Biochemist: The target is nicotinamide-nucleotide amidohydrolase PncC from Verrucomicrobiota: MLELKDLMLGDPPLTLAVAESVTCGRVQARIGAVRGASTFFLGGIVAYALEAKARHLGVDPDEARQANGVSQSIAEQMALGACSLFDARVGLATTGYAEPSPEHRVITPFAWWAIARRIDETRAEVTSGMIECPGAHRTAAQEAISLATVNALIRFLRRVRA

The starting minibinder is: SLEEKKKELEEELEKIRKFAEKNNYSKEAFEEIRKVLEELSKKFPEFVIVFYPFKGPSSDGEMRNQMELFIKPN

Modelled complex:
């Protein structure tokens, strides 16, 4: 976590916003626990309902309904939405399933993470990936996903600062 | 004991890491790994197995497929 602050406050300094679904505030809490986080962390949102994703993050409502709010594209839209909502240079998002869901044919808990970095008013770099937690119970999955998501952010920032 | 189970699981994960590396982190290798991890999760329900494929710089500086694989208490 100390590395996160140093990477965010490099030259040029960056700001961060977070949009969560499945992790339900755990990513934000992990970032907010960094001493001095207010120097780079602008805030976050938990957008659990599909309508909340569309209304507050600009996620396409038809695509969200078709995917039950869980896909690579939905995570990427949420990350871009976090940038817009908080006027942040970097947006970080999670969406997924913390436990099996027979209705949605989910056996293994998993989540998409996504990172958006605004380059200018019209362009953004967007990257994403998936974290899988075979056999995890609900809260253990949420915690593992949150940890891995922050690790993904750190790896992204190392590349940006390289 | 729980410590014995943890050691056994970590040994299995090390075999998986070597398999992934030997196969250059291909999509096919990842599909085989998913099958094995599902079986291991049933054998070791005390642990969360976190499987996290990613792309990043390797020792030669090139962006390549890699993975993180680790355990946490369940």
């Amino acid at each position: 976590m100390l590395e996160l602050k140093d990477l965010m406050l490099g030259d040029p300094p960056l700001t961060l916003a977070v949009a969560e679904s499945v992790t339900c505030g755990r990513v934000q809490a992990r970032i907010g626990a960094v001493r001095g986080a207010s120097t780079f962390f602008l805030g976050g949102i938990v957008a659990y309902a599909l309508e909340a994703k569309a209304r507050h993050l600009g996620v396409d409502p038809d695509e969200a309904r078709q995917a039950n709010g869980v896909s690579q594209s939905i995570a990427e839209q949420m990350a871009l939405g976090a940038c817009s909502l908080f006027d942040a240079r970097v947006g970080l998002a999670t969406t997924g399933y913390a436990e099996p869901s027979p209705e949605h044919r989910v056996i293994t808990p998993f989540a998409w993470w996504a990172i958006a970095r605004r380059i200018d008013e019209t362009r953004a770099e967007v990257t994403s990936g998936m974290i899988e937690c075979p056999g995890a119970h609900r809260t253990a999955a949420q915690e593992a996903i949150s940890l891995a998501t922050v690790n993904a952010l750190i790896r992204f920032l190392r590349r940006v600062r390289a | 004991s729980l410590e014995e189970k943890k050691k056994e699981l970590e040994e299995e994960l090390e075999k998986i890491r070597k398999f992934a590396e030997k196969n250059n982190y291909s999509k096919e290798a990842f599909e085989e790994i998913r099958k094995v991890l599902e079986e291991l999760s049933k054998k070791f329900p005390e642990f969360v197995i976190v499987f996290y494929p990613f792309k990043g710089p390797s020792s030669d500086g090139e962006m390549r497929n890699q993975m993180e694989l680790f355990i946490k208490p369940n």

Structural biologist: All structures and outcomes here come from comparing computed models, not from measurements.

Biochemist: Does F54→Y give the binder better predicted affinity than the starting design has?

Structural biologist: No, about equal. On the binder's first strand, either ring rests against target R155, so the added hydroxyl seems to offer little. The starting design remains the current lead.

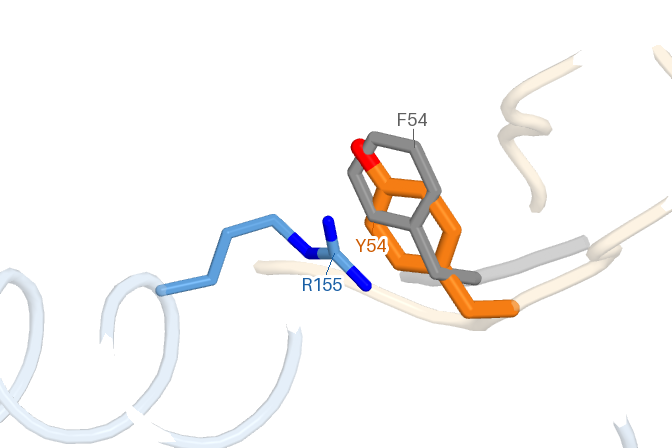
F54→Y beside target R155, with the old side chain gray, the new one orange and target residues blue. These views use one predicted model apiece and draw its polar contacts as dashes; some don't hold up in repeat predictions, and the text doesn't count them.

Biochemist: Tighter or looser predicted binding after F54→T with K72→W?

Structural biologist: Neither, really. Threonine gives up most of the contact with target R155. On the second strand, tryptophan lies against target E143, A144 and L147, where lysine only grazed L147. A loss and a gain may cancel, and neither edit is kept.

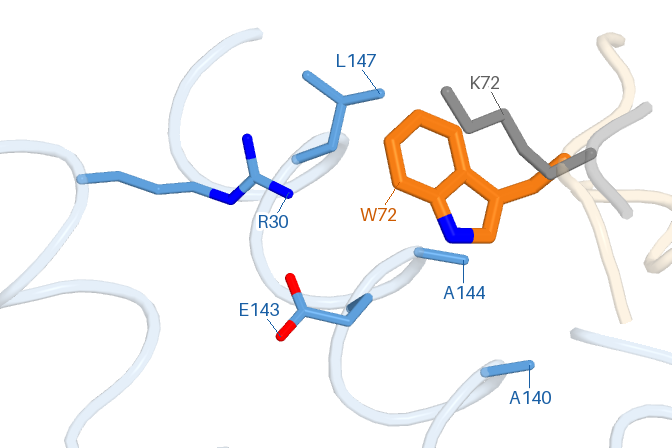
K72→W with target E143, A144 and L147.

Biochemist: Is the I49→Y variant expected to bind more tightly or more loosely than the current lead?

Structural biologist: Far more loosely. Binder I49, on the first strand, only brushes target E132, C133 and P134, yet with tyrosine the binder cannot be placed reliably. There may be no room for the ring.

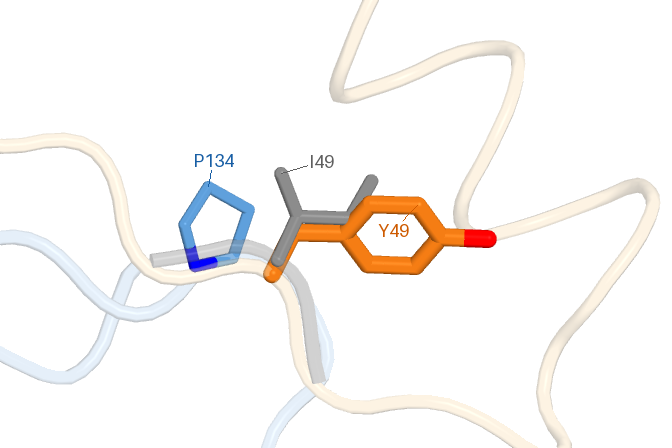
I49→Y near target P134.

Biochemist: Would S41→I together with I49→Y be a step backward?

Structural biologist: Yes, predicted binding worsens greatly. Binder S41, on the second helix, sits against target P134, and the variant has no dependable docking. Since I49→Y already does that alone, this says little about S41→I.

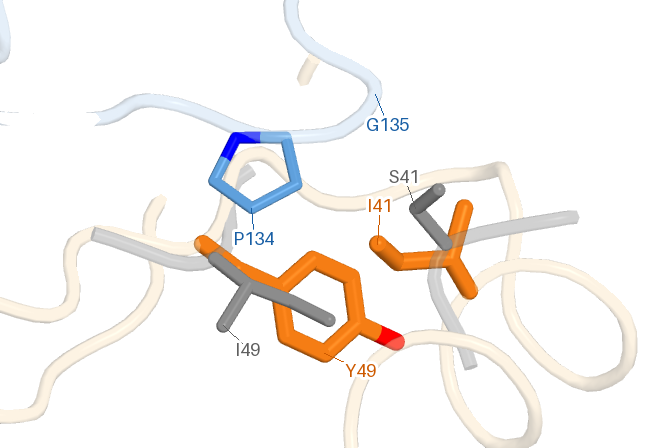
S41→I and I49→Y near target P134 and G135.

Biochemist: Is modelled binding better after S41→N, or not?

Structural biologist: It's worse, and the binder's placement becomes uncertain. Asparagine is polar like serine but larger, so the spot against target P134 may need a small side chain.

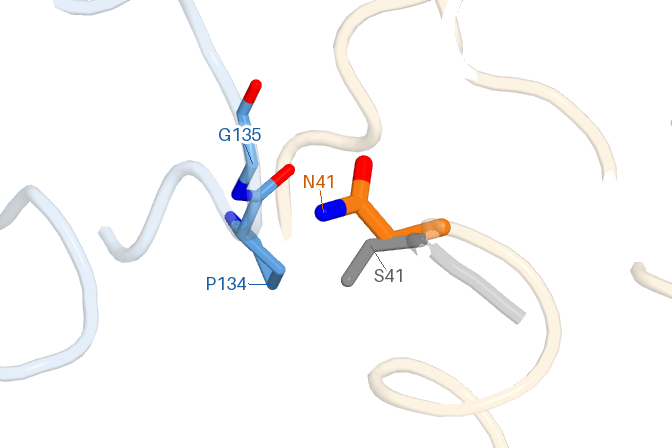
S41→N beside target P134 and G135.

Biochemist: Does I49→R with N74→L favor binding or disfavor it?

Structural biologist: The prediction strongly disfavors it and gives no trustworthy arrangement. The binder's terminal N74 hydrogen-bonds to the backbone of target G135 and H137, which a leucine side chain cannot do. Arginine also puts a long, charged group at position 49. Either could be responsible.

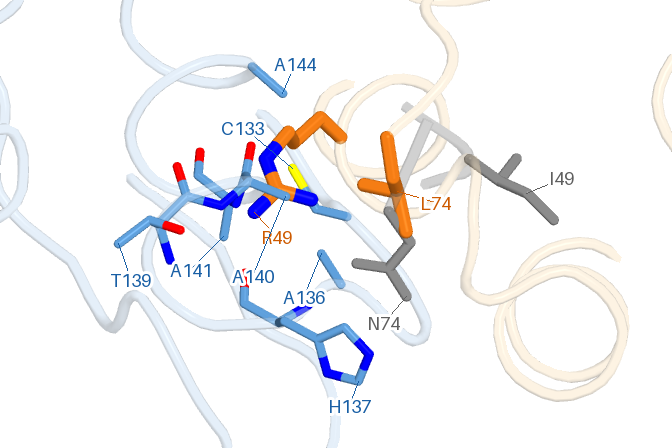
I49→R and N74→L overlaid on the earlier design's pose, with target C133, A136, H137 and A140.

Biochemist: Does N74→Q give better predicted affinity than the current lead has?

Structural biologist: Yes, better affinity, and this becomes the current lead. Like asparagine, glutamine hydrogen-bonds to the backbone of target G135 and H137 and nestles against A136 and H137. Its extra reach might ease the geometry, but the unchanged contacts don't explain the gain.

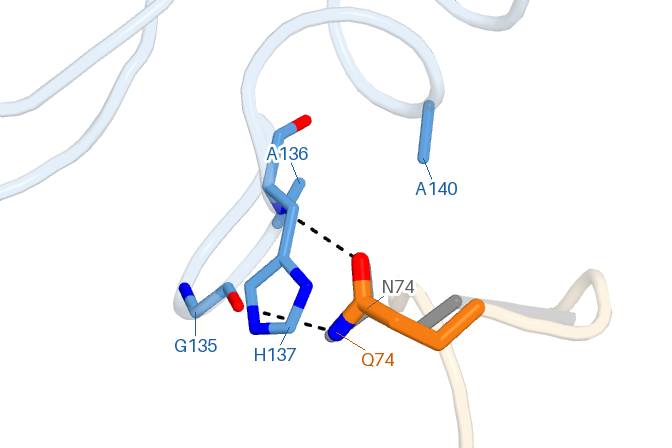
N74→Q with target G135, A136 and H137.

Biochemist: Tighter or looser after F51→Q?

Structural biologist: Much looser, by prediction. This first-strand position keeps its backbone hydrogen bond to target E132 but loses its packing there. Binder Y52 also loses packing against target W113 and A152, so the phenyl ring may help seat this whole stretch.

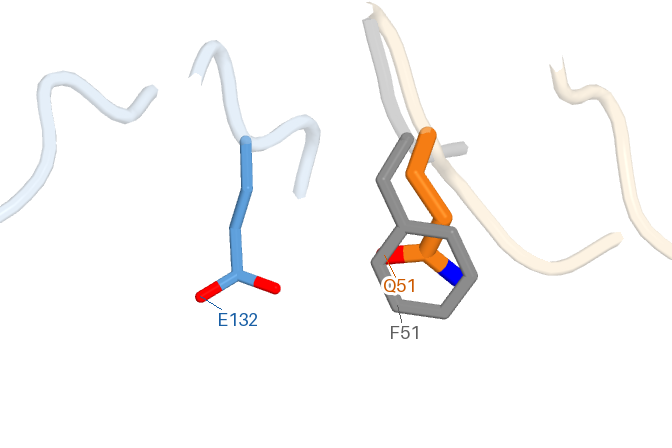
F51→Q beside target E132.

Biochemist: Does the variant with I49→E and E68→Y bind more tightly or more loosely in the model?

Structural biologist: Far more loosely, with no settled position on the target. Binder E68, on the second strand, forms a salt bridge with target R155 that tyrosine cannot replace, and position 49 trades a hydrophobic side chain for a charge. Their effects can't be separated here.

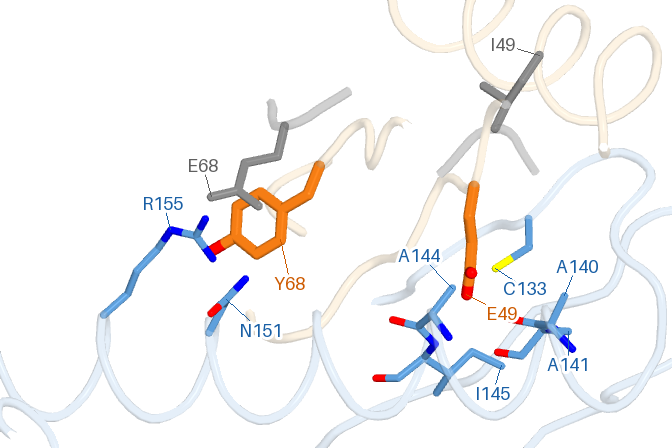
I49→E and E68→Y overlaid on the earlier design's pose, with target C133, A144, N151 and R155.

Biochemist: Would S41→I alone be a step backward?

Structural biologist: Yes, expected binding falls sharply, and the docking is unreliable. Both asparagine and isoleucine fare worse than serine next to target P134, which suggests a size limit.

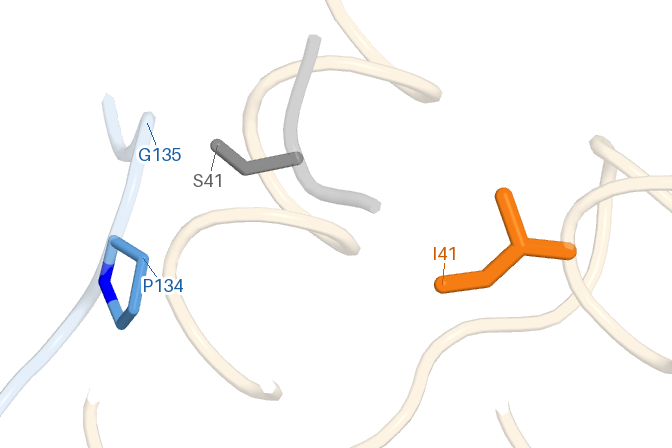
S41→I overlaid on the earlier design's pose, with target P134 and G135.

Biochemist: Is binding better after E38→K with Y52→S, or not?

Structural biologist: Far better in the prediction, and both edits join Q74 in the current lead. On the second helix, binder E38 hydrogen-bonded to target T108, whereas lysine just skims I107 and P134. On the first strand, Y52 hydrogen-bonded to target W113 and pressed against it, I131, A148 and A152, whereas serine lightly meets M130, I131 and A148.

The new contacts lie elsewhere: binder E68 now touches and hydrogen-bonds to target N151, and binder K72 settles onto target L147. Perhaps the pair lets the second strand sit closer, though neither edit can take the credit alone.

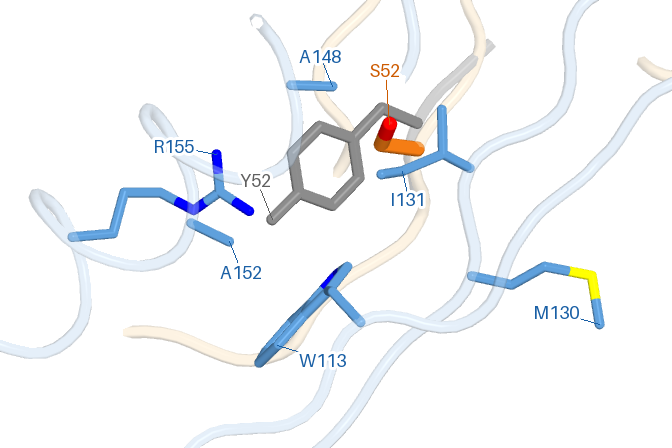
Y52→S with target W113, M130, I131, A148 and A152.

Biochemist: Does I49→R by itself favor binding or disfavor it?

Structural biologist: It heavily disfavors predicted binding, leaving no clear binding mode. Isoleucine's contact with target E132, C133 and P134 is faint, but every replacement tried is bulkier or charged and appears only in much poorer variants. A compact hydrophobic residue may be needed for fit or for the binder's own fold.

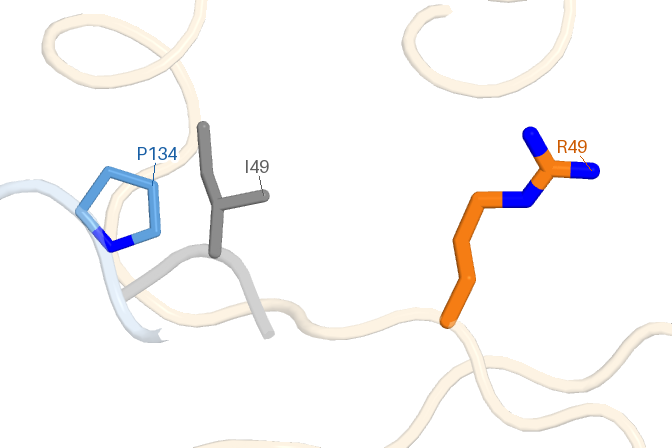
I49→R overlaid on the earlier design's pose, near target P134.

Biochemist: Does R34→H with K38→E give better predicted affinity than the current lead has?

Structural biologist: No, poorer affinity. On the second helix, binder R34 lies against target E132 and forms a salt bridge, while histidine offers only a hydrogen bond. Binder F51 loses its packing on E132 too. Binder E38 regains its bond to target T108, and S52 engages target I131 and the M130 backbone, but these evidently don't compensate.

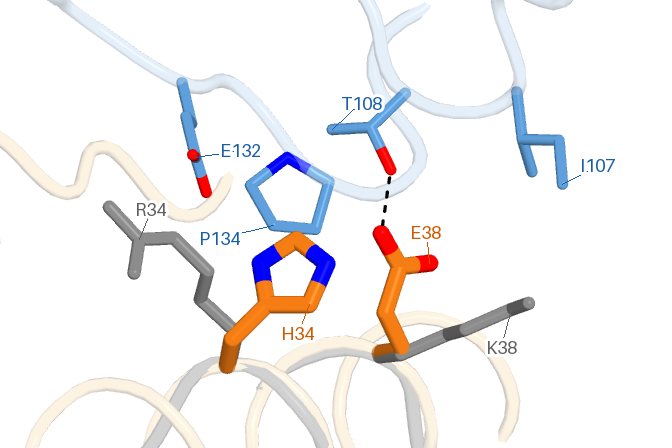
R34→H and K38→E with target I107, T108, E132 and P134.

Biochemist: Tighter or looser after L37→M with E68→V?

Structural biologist: Much looser in the model, and the binder shifts. Position 37, on the second helix, loses its slight touch on target P134. Valine can form neither the salt bridge to target R155 nor the hydrogen bond to N151. Binder F51 and K72 also lose their packing against target E132 and L147, respectively. The missing polar bonds are a plausible cause, but methionine may contribute.

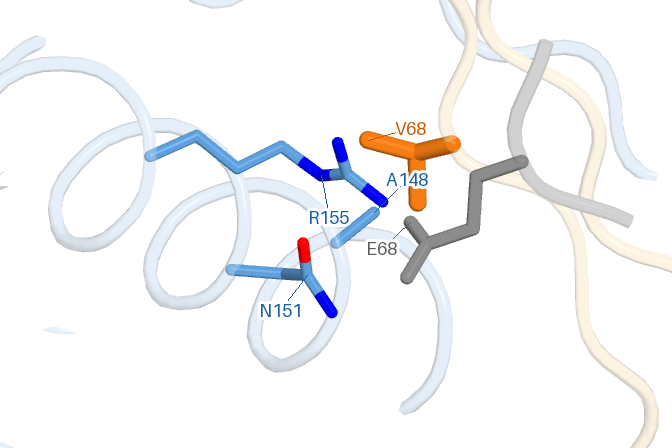
E68→V with target A148, N151 and R155.

Biochemist: Is the variant with only R34→H expected to bind more tightly or more loosely?

Structural biologist: More loosely. Again a hydrogen bond replaces the salt bridge to target E132, binder F51 loses its packing there, and binder S52 gains contact with target M130 and I131. So histidine is enough to cause a loss, probably because it is shorter than arginine and mostly uncharged.

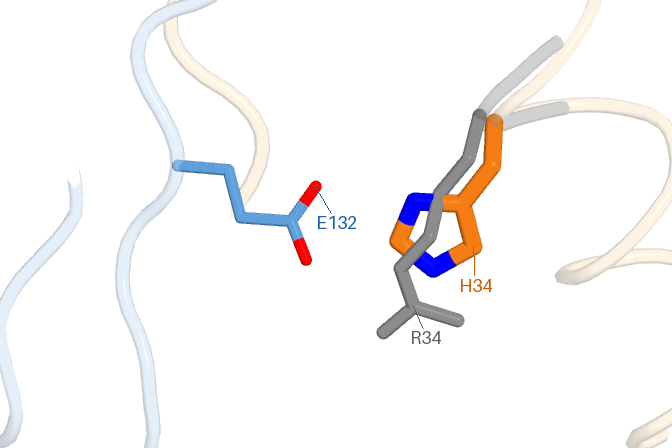
R34→H beside target E132.

Biochemist: Would V48→R with F51→L be a step backward?

Structural biologist: Yes, a large one for predicted binding, and no convincing complex emerges. On the first strand, binder V48 rests on target A136, a small nonpolar surface that seems ill suited to arginine. Leucine removes the ring that lay against target E132. Either edit, or both, could matter.

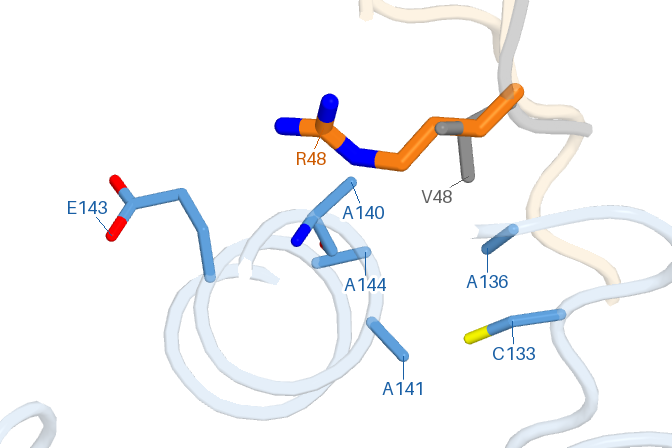
V48→R with target C133, A136, A140 and A144.

Biochemist: Is computed binding better after P53→F with E68→Q, or not?

Structural biologist: It's far worse. On the first strand, phenylalanine lies against target M130 and E132, which proline hardly reached, and makes a backbone hydrogen bond with M130. Binder S52 also bonds to that backbone, and binder F54 meets target W113. But Q68 merely leans on target R155, without the salt bridge or the N151 contacts. That loss may outweigh the additions, although removing proline could have its own cost.

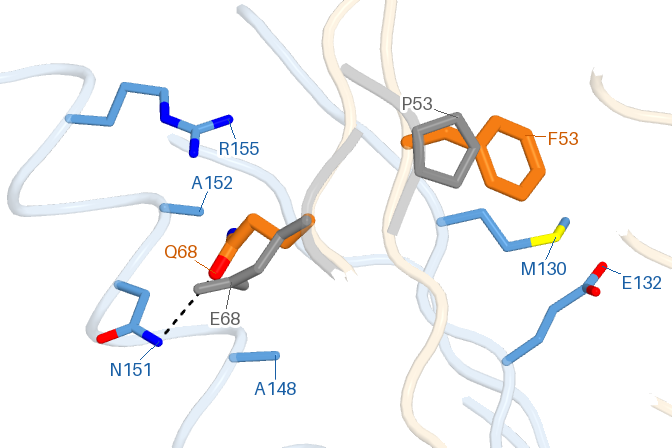
P53→F and E68→Q with target M130, E132, N151 and R155.

Biochemist: Does K38→N favor predicted binding or disfavor it?

Structural biologist: Neither, it seems, so the current lead keeps K38. Lysine grazes target I107 and P134, and asparagine grazes T108 and P134. A positive charge here appears unnecessary.

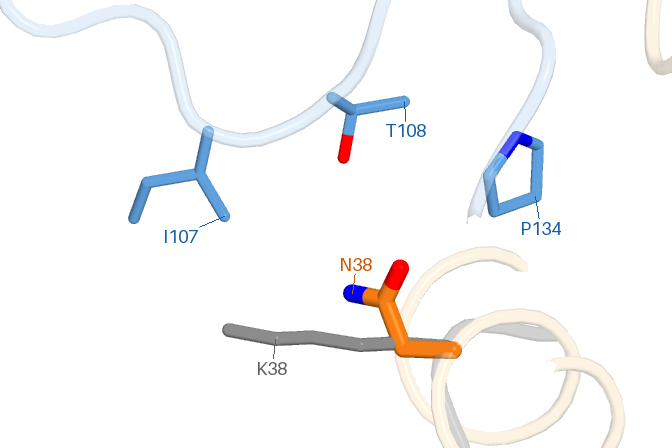
K38→N with target I107, T108 and P134.

Biochemist: Which design comes out best overall?

Structural biologist: The one carrying E38→K, Y52→S and N74→Q. It is predicted to bind far better than the start, with a confidently modelled interface: SLEEKKKELEEELEKIRKFAEKNNYSKEAFEEIRKVLKELSKKFPEFVIVFSPFKGPSSDGEMRNQMELFIKPQ

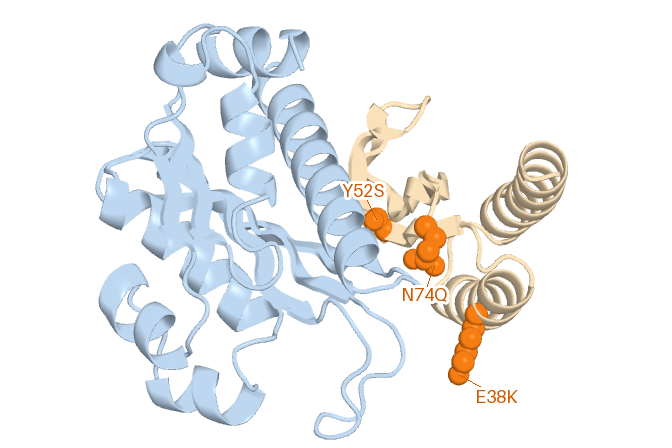
The final complex, with the target pale blue, the binder pale orange and the side chains changed by E38→K, Y52→S and N74→Q as orange spheres.

Biochemist: What does this target want from a binder?

Structural biologist: The predictions favor complementary charges: arginine at binder position 34 for target E132, and glutamate at 68 for target R155 and N151. They favor phenylalanine at 51, whose backbone pairs with target E132, and glutamine at 74 for the backbone of target G135 and H137. Near target P134, they prefer a small serine at 41 and a compact, hydrophobic isoleucine at 49. Binder V48 on target A136, F54 on target R155, and F70 and K72 on target L147 complete the packing, and positions 38, 54 and 72 tolerate some change.

They argue against enlarging 41, putting bulk or charge at 49, removing the ring at 51 or giving up either salt bridge, though 68 is only ever edited alongside another position. Nor do they reward contact for its own sake: the best design has serine at 52, introduced together with K38, where tyrosine touched much more of the target.